# Mutating a minibinder against a BP74 N-terminal domain-containing protein

The target was a BP74 N-terminal domain-containing protein from Pseudomonadota, or possibly one domain of it.

Target sequence: MSKEYRGVSERGDFHEALQAAIATAKESLPSSLVGWELVSVRGENGGFIQVNSLEVLIRVTSPEIEASEVAYFEVIDSSNKPFIIMLVEAEKIAHARKVINGTEKSKVHVQGLIVKSAESYNPNWSFHLEPSSIGFFEFAIEVCDAAASLVEEDLDSVGGAFLPGNHWCPWSSKLVREVQE

Starting binder sequence: REPRLLVDPDGRLLVDLPALGAVNRVIEAKQTSDDFVRVTFEYEGRLMASWLKLRPENRAALDEYRRRQ

Backbone model:
């Protein structure tokens, strides 16, 4: 992963614009080390008002972003077959770790939106949970509980007569351990 | 084992939920297609719902329940 960041100089100064883009990237990243690649440079110079603007766009790719904001967890439900989720938010990753070590005892079940395609990190199943949709619950009053094996068996029906909206909240689910991708 | 439907001697519909280690009375069973039924039940003072596939044994239980109504 990568993300683009923009910096501007009103003095036509490339270094100034670049440093502004890097500073913006550092504000959004947990690491002080930022690797970057130049994407574009655009500018204007001249006119009666003497415009001198320079815009720099950089692409930042950082393995530390991925490591600090992504974690994988094994979930087991009544199907007794590992289901791997990817969490992409620090707060949710911390919550999952509390569930695993036993300090969180209420919101221990996993919910999210079903995506009807396989992911390399979830190799046992033809579907996965959209990482940004994943949450934790104690009891759900929504009608979204089903075994993972039933979801797999009837995946074509998900989002229609079965699990409307692709919302899935298996209350038998248990977070078992944090795993490596 | 997969969750299943049962009918008790009094004609009530029950859902057997191995993950809970419990058999709960079904408050509402809504068949949403030929293949699926959604059941509502009470567990630990809360209303909960789950989806079951209408495998032959579940269809038989649901048919018996409907017949005894």

All structures and mutational effects here were predicted by computer rather than measured.

## Arg46→Ile/Ser50→Asn

Arg46 and Ser50 lay on the binder's fifth strand and had no assignable partners, since the starting design could not be placed reliably on the target. Engineered into that design, Arg46→Ile/Ser50→Asn loosened predicted binding. The mutant's placement was also uncertain, so contacts offered no explanation.

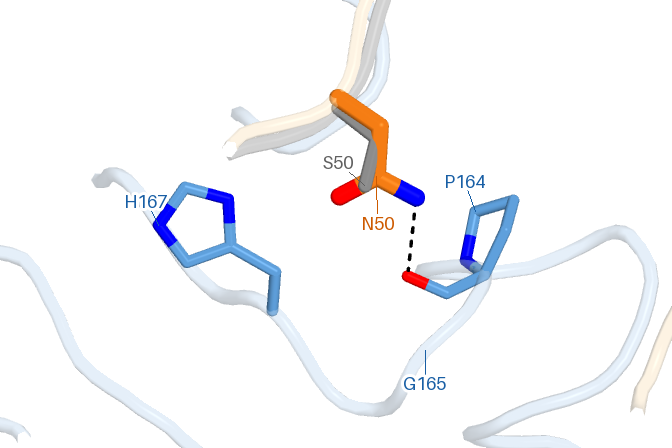
Ser50→Asn near target Pro164, Gly165 and His167, with the old binder overlaid on the new pose, the old side chain gray, the new one orange and target residues blue. In every panel, a dashed line is a polar contact in that particular model; the discussion ignores those that don't recur across predictions.

## Met48→Glu/Trp51→Glu

Two large hydrophobic residues on binder strand 5, neither with known partners, became acidic. With Met48→Glu/Trp51→Glu, the binder was predicted to grip the target worse. No dependable complex emerged, though losing nonpolar surface may have hurt.

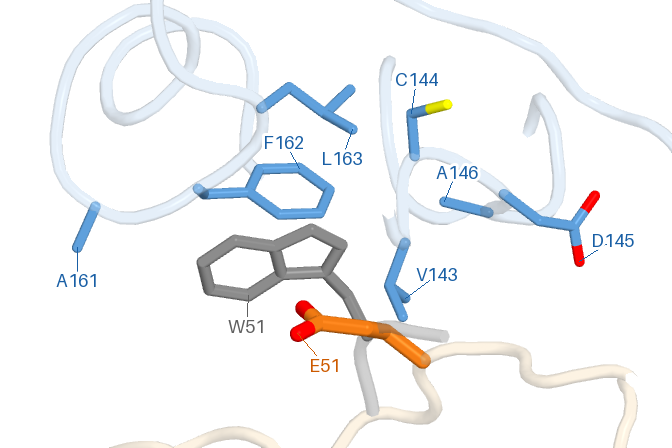
Trp51→Glu beside target Val143 to Ala146 and Ala161 to Leu163.

## Lys53→Tyr

Binder Lys53, also on strand 5 and without defined contacts, traded its positive charge for an aromatic ring. Taken on its own, Lys53→Tyr appeared to disfavor modelled binding. The geometry was too uncertain to show why.

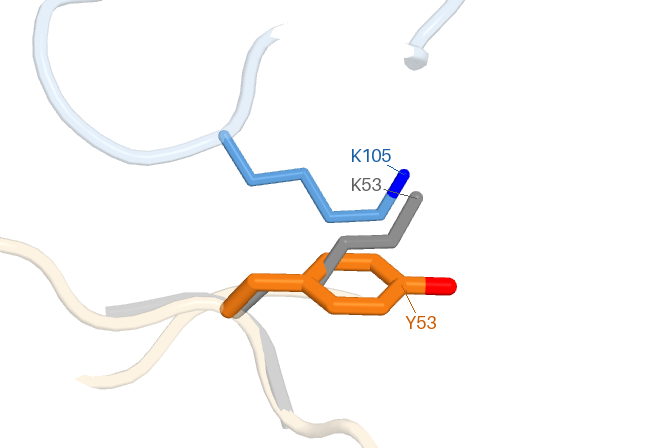
Lys53→Tyr near target Lys105, with the old binder overlaid on the new pose.

## Leu20→Ile/Arg55→Ala

This mutant reshaped a leucine and removed a positive charge at two binder loop positions whose partners were unresolved. The computed call on Leu20→Ile/Arg55→Ala was worse. Neither mutation could be singled out as the cause.

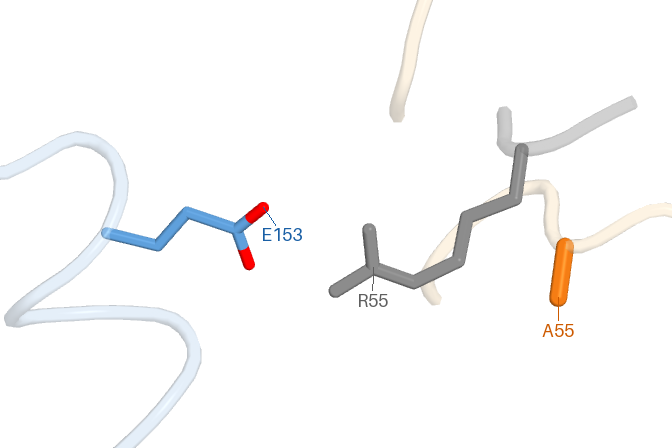
Arg55→Ala with target Glu153.

## Met48→Glu

The mutation of binder Met48, its contacts still undefined, was repeated with Trp51 intact. Upon Met48→Glu, the complex was expected to form less readily. No trustworthy structure explained this, but the position may tolerate an acid poorly.

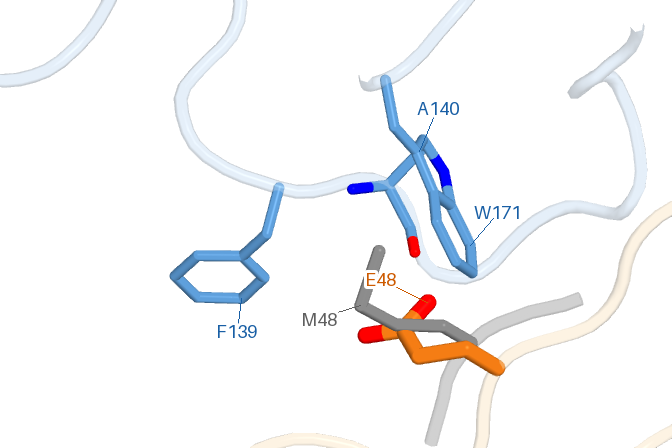
Met48→Glu with target Phe139, Ala140 and Trp171.

## Ala49→Met

Binder Ala49 on strand 5, with no established partner, received a longer, flexible side chain. Versus the starting design, the Ala49→Met mutant was predicted to be the weaker binder. Its docking was too doubtful to supply a reason, and the starting sequence remained the working design.

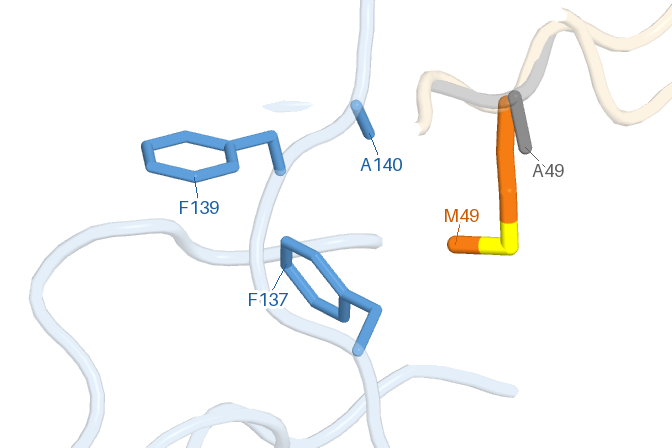
Ala49→Met near target Phe137, Phe139 and Ala140, with the old binder overlaid on the new pose.

## Asp35→Ser/Phe36→Leu

Binder Asp35 sat in a loop and Phe36 on strand 4, both without reliable contacts. Engineered into the working design, Asp35→Ser/Phe36→Leu tightened predicted binding and was carried forward.

The binder now settled into a defined position. Leu36 rested against target Leu150, Asp154 and Phe162, while Ser35 grazed Asp154. Removing an acid near Asp154 may have eased repulsion, and leucine may have fitted the nonpolar patch better than a rigid ring. The two contributions could not be separated.

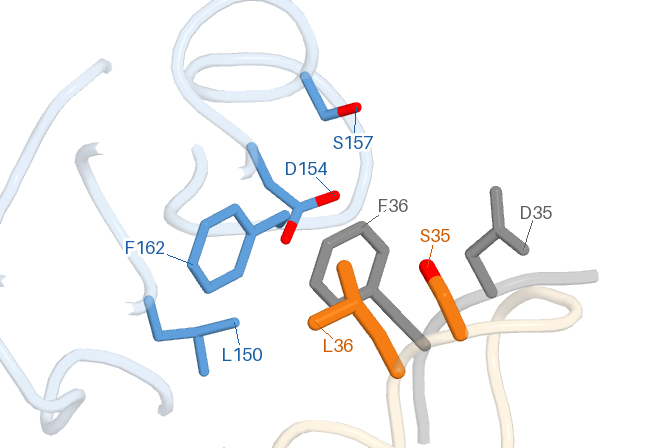
Asp35→Ser/Phe36→Leu with target Leu150, Asp154, Ser157 and Phe162.

## Arg38→Val

Binder Arg38 on strand 4 lay against target Val143. Taken on its own, Arg38→Val appeared to favor modelled binding greatly, and it joined the working design.

Val38 touched the same residue, so no new partner explained the gain. Valine's branched side chain suits a strand, and it plausibly covered Val143 without the cost of confining a long, charged side chain.

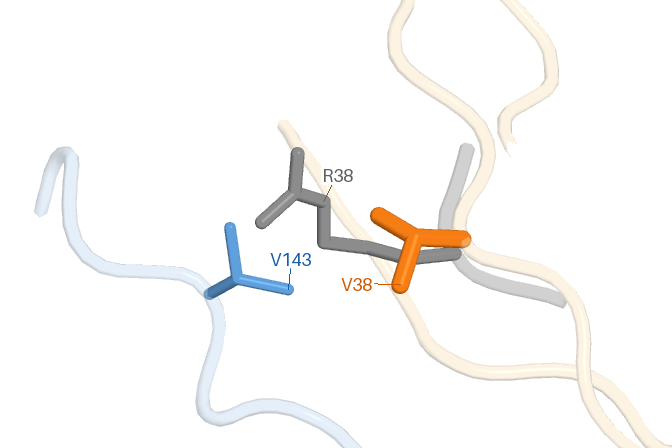
Arg38→Val with target Val143.

## Ser50→Trp/Arg55→Tyr

Binder Ser50 touched and hydrogen-bonded to target Asp145, while binder Arg55 formed a salt bridge with target Glu153. With Ser50→Trp/Arg55→Tyr, the predicted grip was far worse, and the pair was dropped.

The mutant could no longer be placed with confidence. Two polar partners of target acids had become bulky aromatics, so lost bonds, crowding or both were likely responsible.

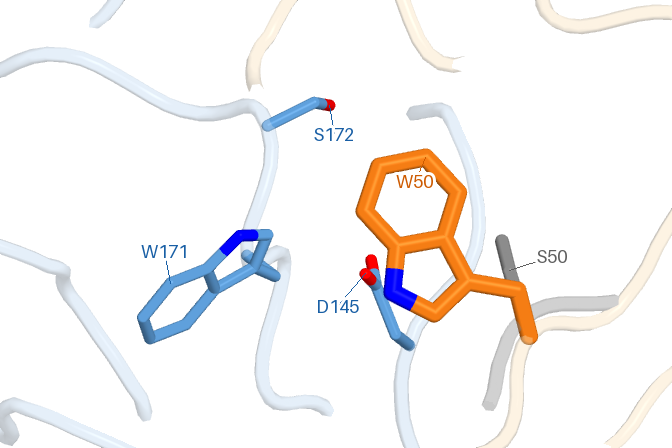
Ser50→Trp with target Asp145, Trp171 and Ser172.

## Leu17→Pro/Trp51→Tyr

Leu17, in a binder loop, leaned on target Trp171. Binder Trp51 contacted target Val143, Ala146, Ala161 and Phe162, hydrogen-bonded to the Val143 backbone, and paired backbone to backbone with Asp145. The computed call on Leu17→Pro/Trp51→Tyr was better, and both were kept.

Pro17 only brushed Trp171. Tyr51 retained the backbone pairing, nestled among target Val143, Ala146, Phe162 and Leu163, and hydrogen-bonded to the backbones of Ala161 and Leu163. Its hydroxyl probably suited this pocket, although proline may also have helped by stiffening the loop. Elsewhere, binder Lys53 stopped packing against target Glu153, and binder Glu2 came near that like charge.

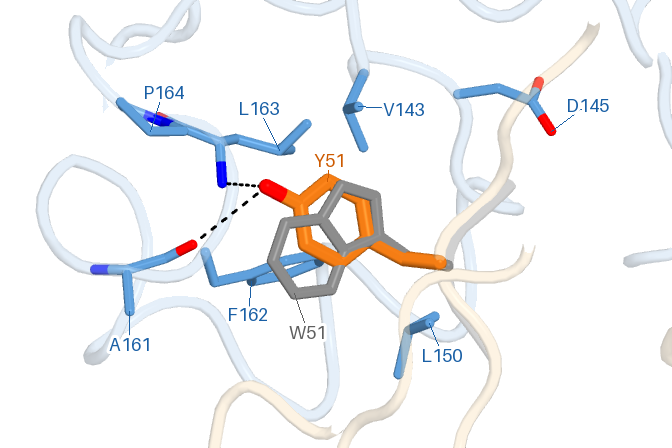
Trp51→Tyr among target Val143, Asp145, Leu150 and Ala161 to Pro164.

## Glu2→Lys/Arg55→Val

Both binder loop residues lay near target Glu153, Glu2 as a like charge and Arg55 as a salt-bridge partner. Upon Glu2→Lys/Arg55→Val, the complex was expected to form less readily, so the working design stood.

Lys2 gained a salt bridge to Glu153, while Val55 made no consistent contact. The new bridge apparently did not make up for the old one.

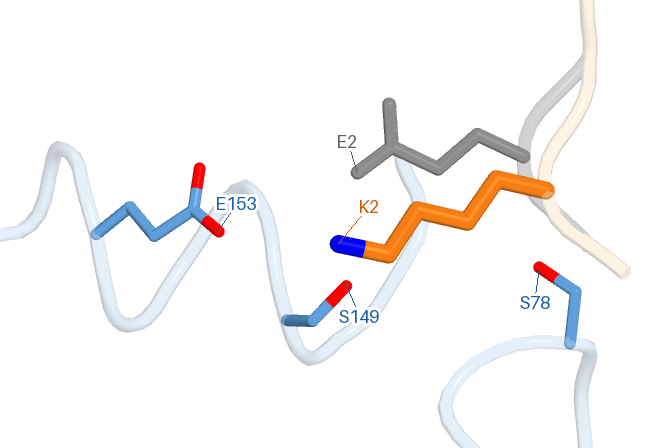
Glu2→Lys with target Ser78, Ser149 and Glu153.

## Lys53→Asn

Binder Lys53 lay across target Leu150 and formed salt bridges with Glu153 and Asp154. Versus the working design, the Lys53→Asn mutant was predicted to be a far weaker binder, and it was discarded.

Asn53 still touched Leu150, but both bridges vanished, as did the hydrogen bond from the backbone of binder Ala49 to target Trp171. Binder Glu2 also left the vicinity of Glu153. A short, neutral amide probably could not replace lysine's reach and charge at this acidic helix.

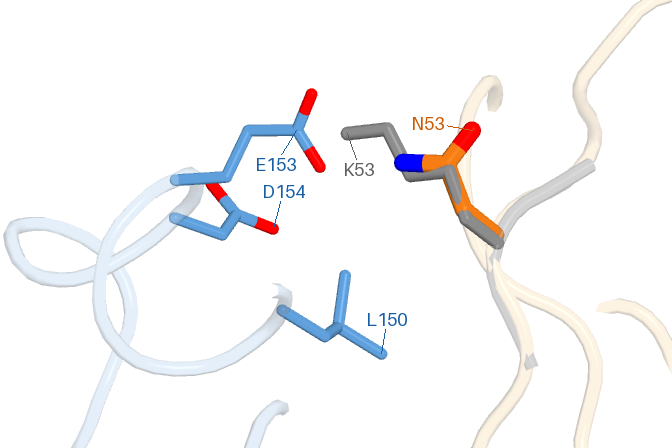
Lys53→Asn with target Leu150, Glu153 and Asp154.

## Arg46→Ile/Ala49→Leu

Binder Arg46 rested on target Phe139, and binder Ala49 touched target Val143 while its backbone bonded to Trp171. Engineered into the working design, Arg46→Ile/Ala49→Leu loosened predicted binding and was not retained.

Both new side chains kept those packing partners, but the hydrogen bond disappeared. Extra bulk at position 49 may have shifted the strand, consistent with Ala49→Met, though Ile46 could have shared the blame.

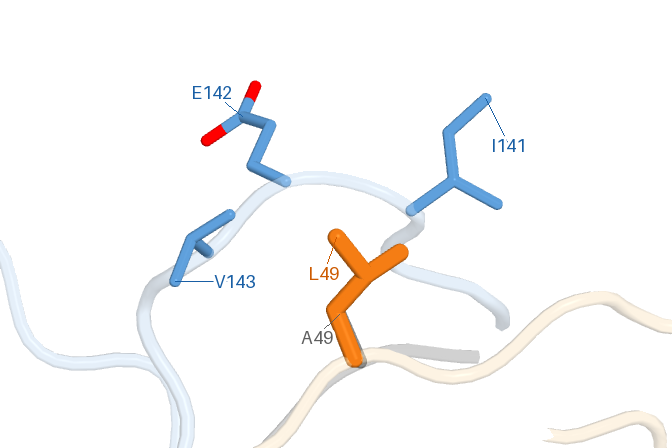
Ala49→Leu with target Ile141, Glu142 and Val143.

## Arg46→Ser/Arg55→Leu

These two binder arginines engaged target Phe139 and Glu153, respectively. With Arg46→Ser/Arg55→Leu, the modelled grip was far worse, leaving the working design unchanged.

Ser46 scarcely reached Phe139, and Leu55 had no lasting partner. Binder Lys53 also lost its contact with target Leu150 and its bridge to Asp154. Together, these losses probably outweighed a new contact between binder Ser50 and target Trp171 and the separation of binder Glu2 from Glu153.

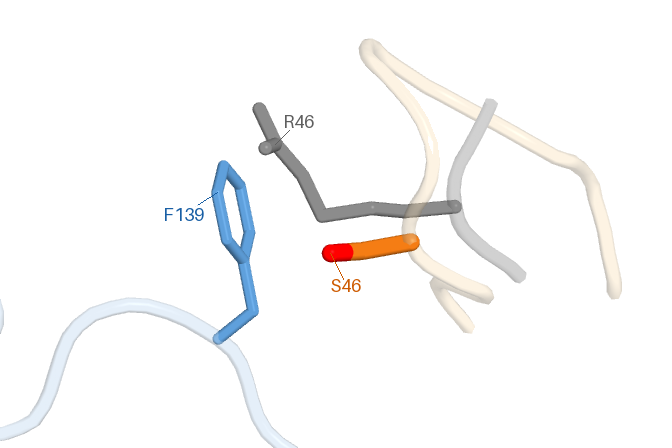
Arg46→Ser with target Phe139.

## Ser50→Gly/Tyr51→Leu

Binder Ser50 bonded to target Asp145, and binder Tyr51 filled its pocket while bonding to the target backbone at Asp145, Ala161 and Leu163. Taken as a pair, Ser50→Gly/Tyr51→Leu appeared to disfavor computed binding severely and was set aside.

No reliable binding arrangement remained. Losing both hydroxyls and the aromatic ring, with glycine making the strand more flexible, probably undermined the center of the interface.

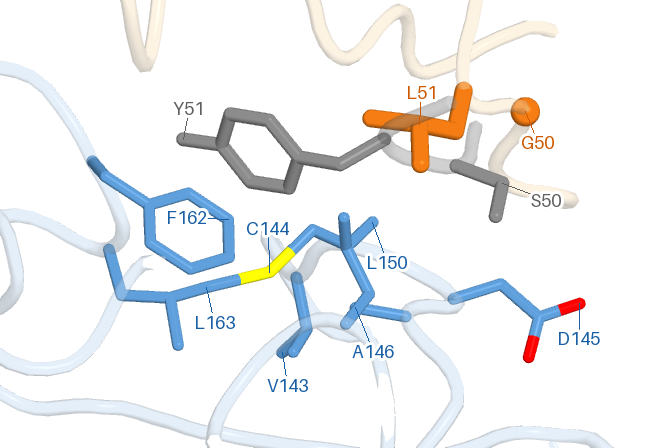
Ser50→Gly/Tyr51→Leu with target Val143 to Ala146, Leu150, Phe162 and Leu163.

## What the predictions favored

The best design carried Leu17→Pro/Asp35→Ser/Phe36→Leu/Arg38→Val/Trp51→Tyr. It was predicted to bind far better than the start, through a confidently modelled interface.

Final binder sequence: REPRLLVDPDGRLLVDPPALGAVNRVIEAKQTSDSLVVVTFEYEGRLMASYLKLRPENRAALDEYRRRQ

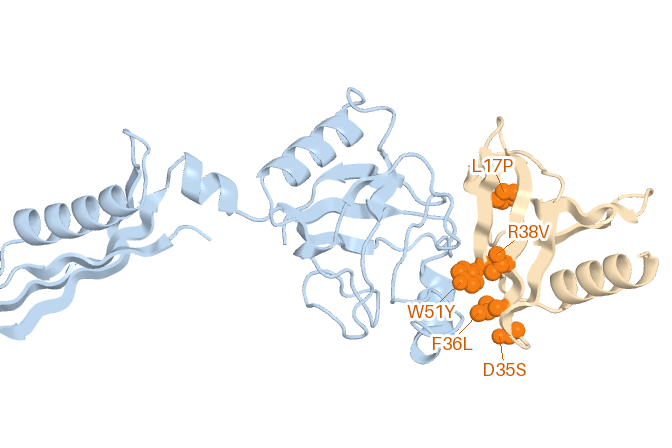
The final complex, with the target pale blue, the binder pale orange and side chains that differ from the start as orange spheres.

The predictions favored an interface built on binder strands 4 and 5. At its center were a small Ala49, a hydrogen-bonding Ser50 facing target Asp145, and Tyr51, which combined aromatic packing with bonds to the target backbone.

Around that center, the favored design used nonpolar side chains. Binder Leu36 covered target Leu150 and Phe162, and the compact Val38 covered target Val143. Binder Leu20, Phe41 and Met48 gathered at target Trp171, while Met48 and the long Arg46 met target Phe139.

Opposite target Glu153 and Asp154, the predictions favored long, positive side chains at binder positions 53 and 55. The evidence was firmer for Lys53, since Arg55 was never mutated alone.

The changes to avoid were removing those charges, placing an acid at binder position 48 and enlarging Ala49. Judging from paired mutations only, the predictions also argued against shortening Arg46, replacing Ser50 or giving up the aromatic ring at position 51.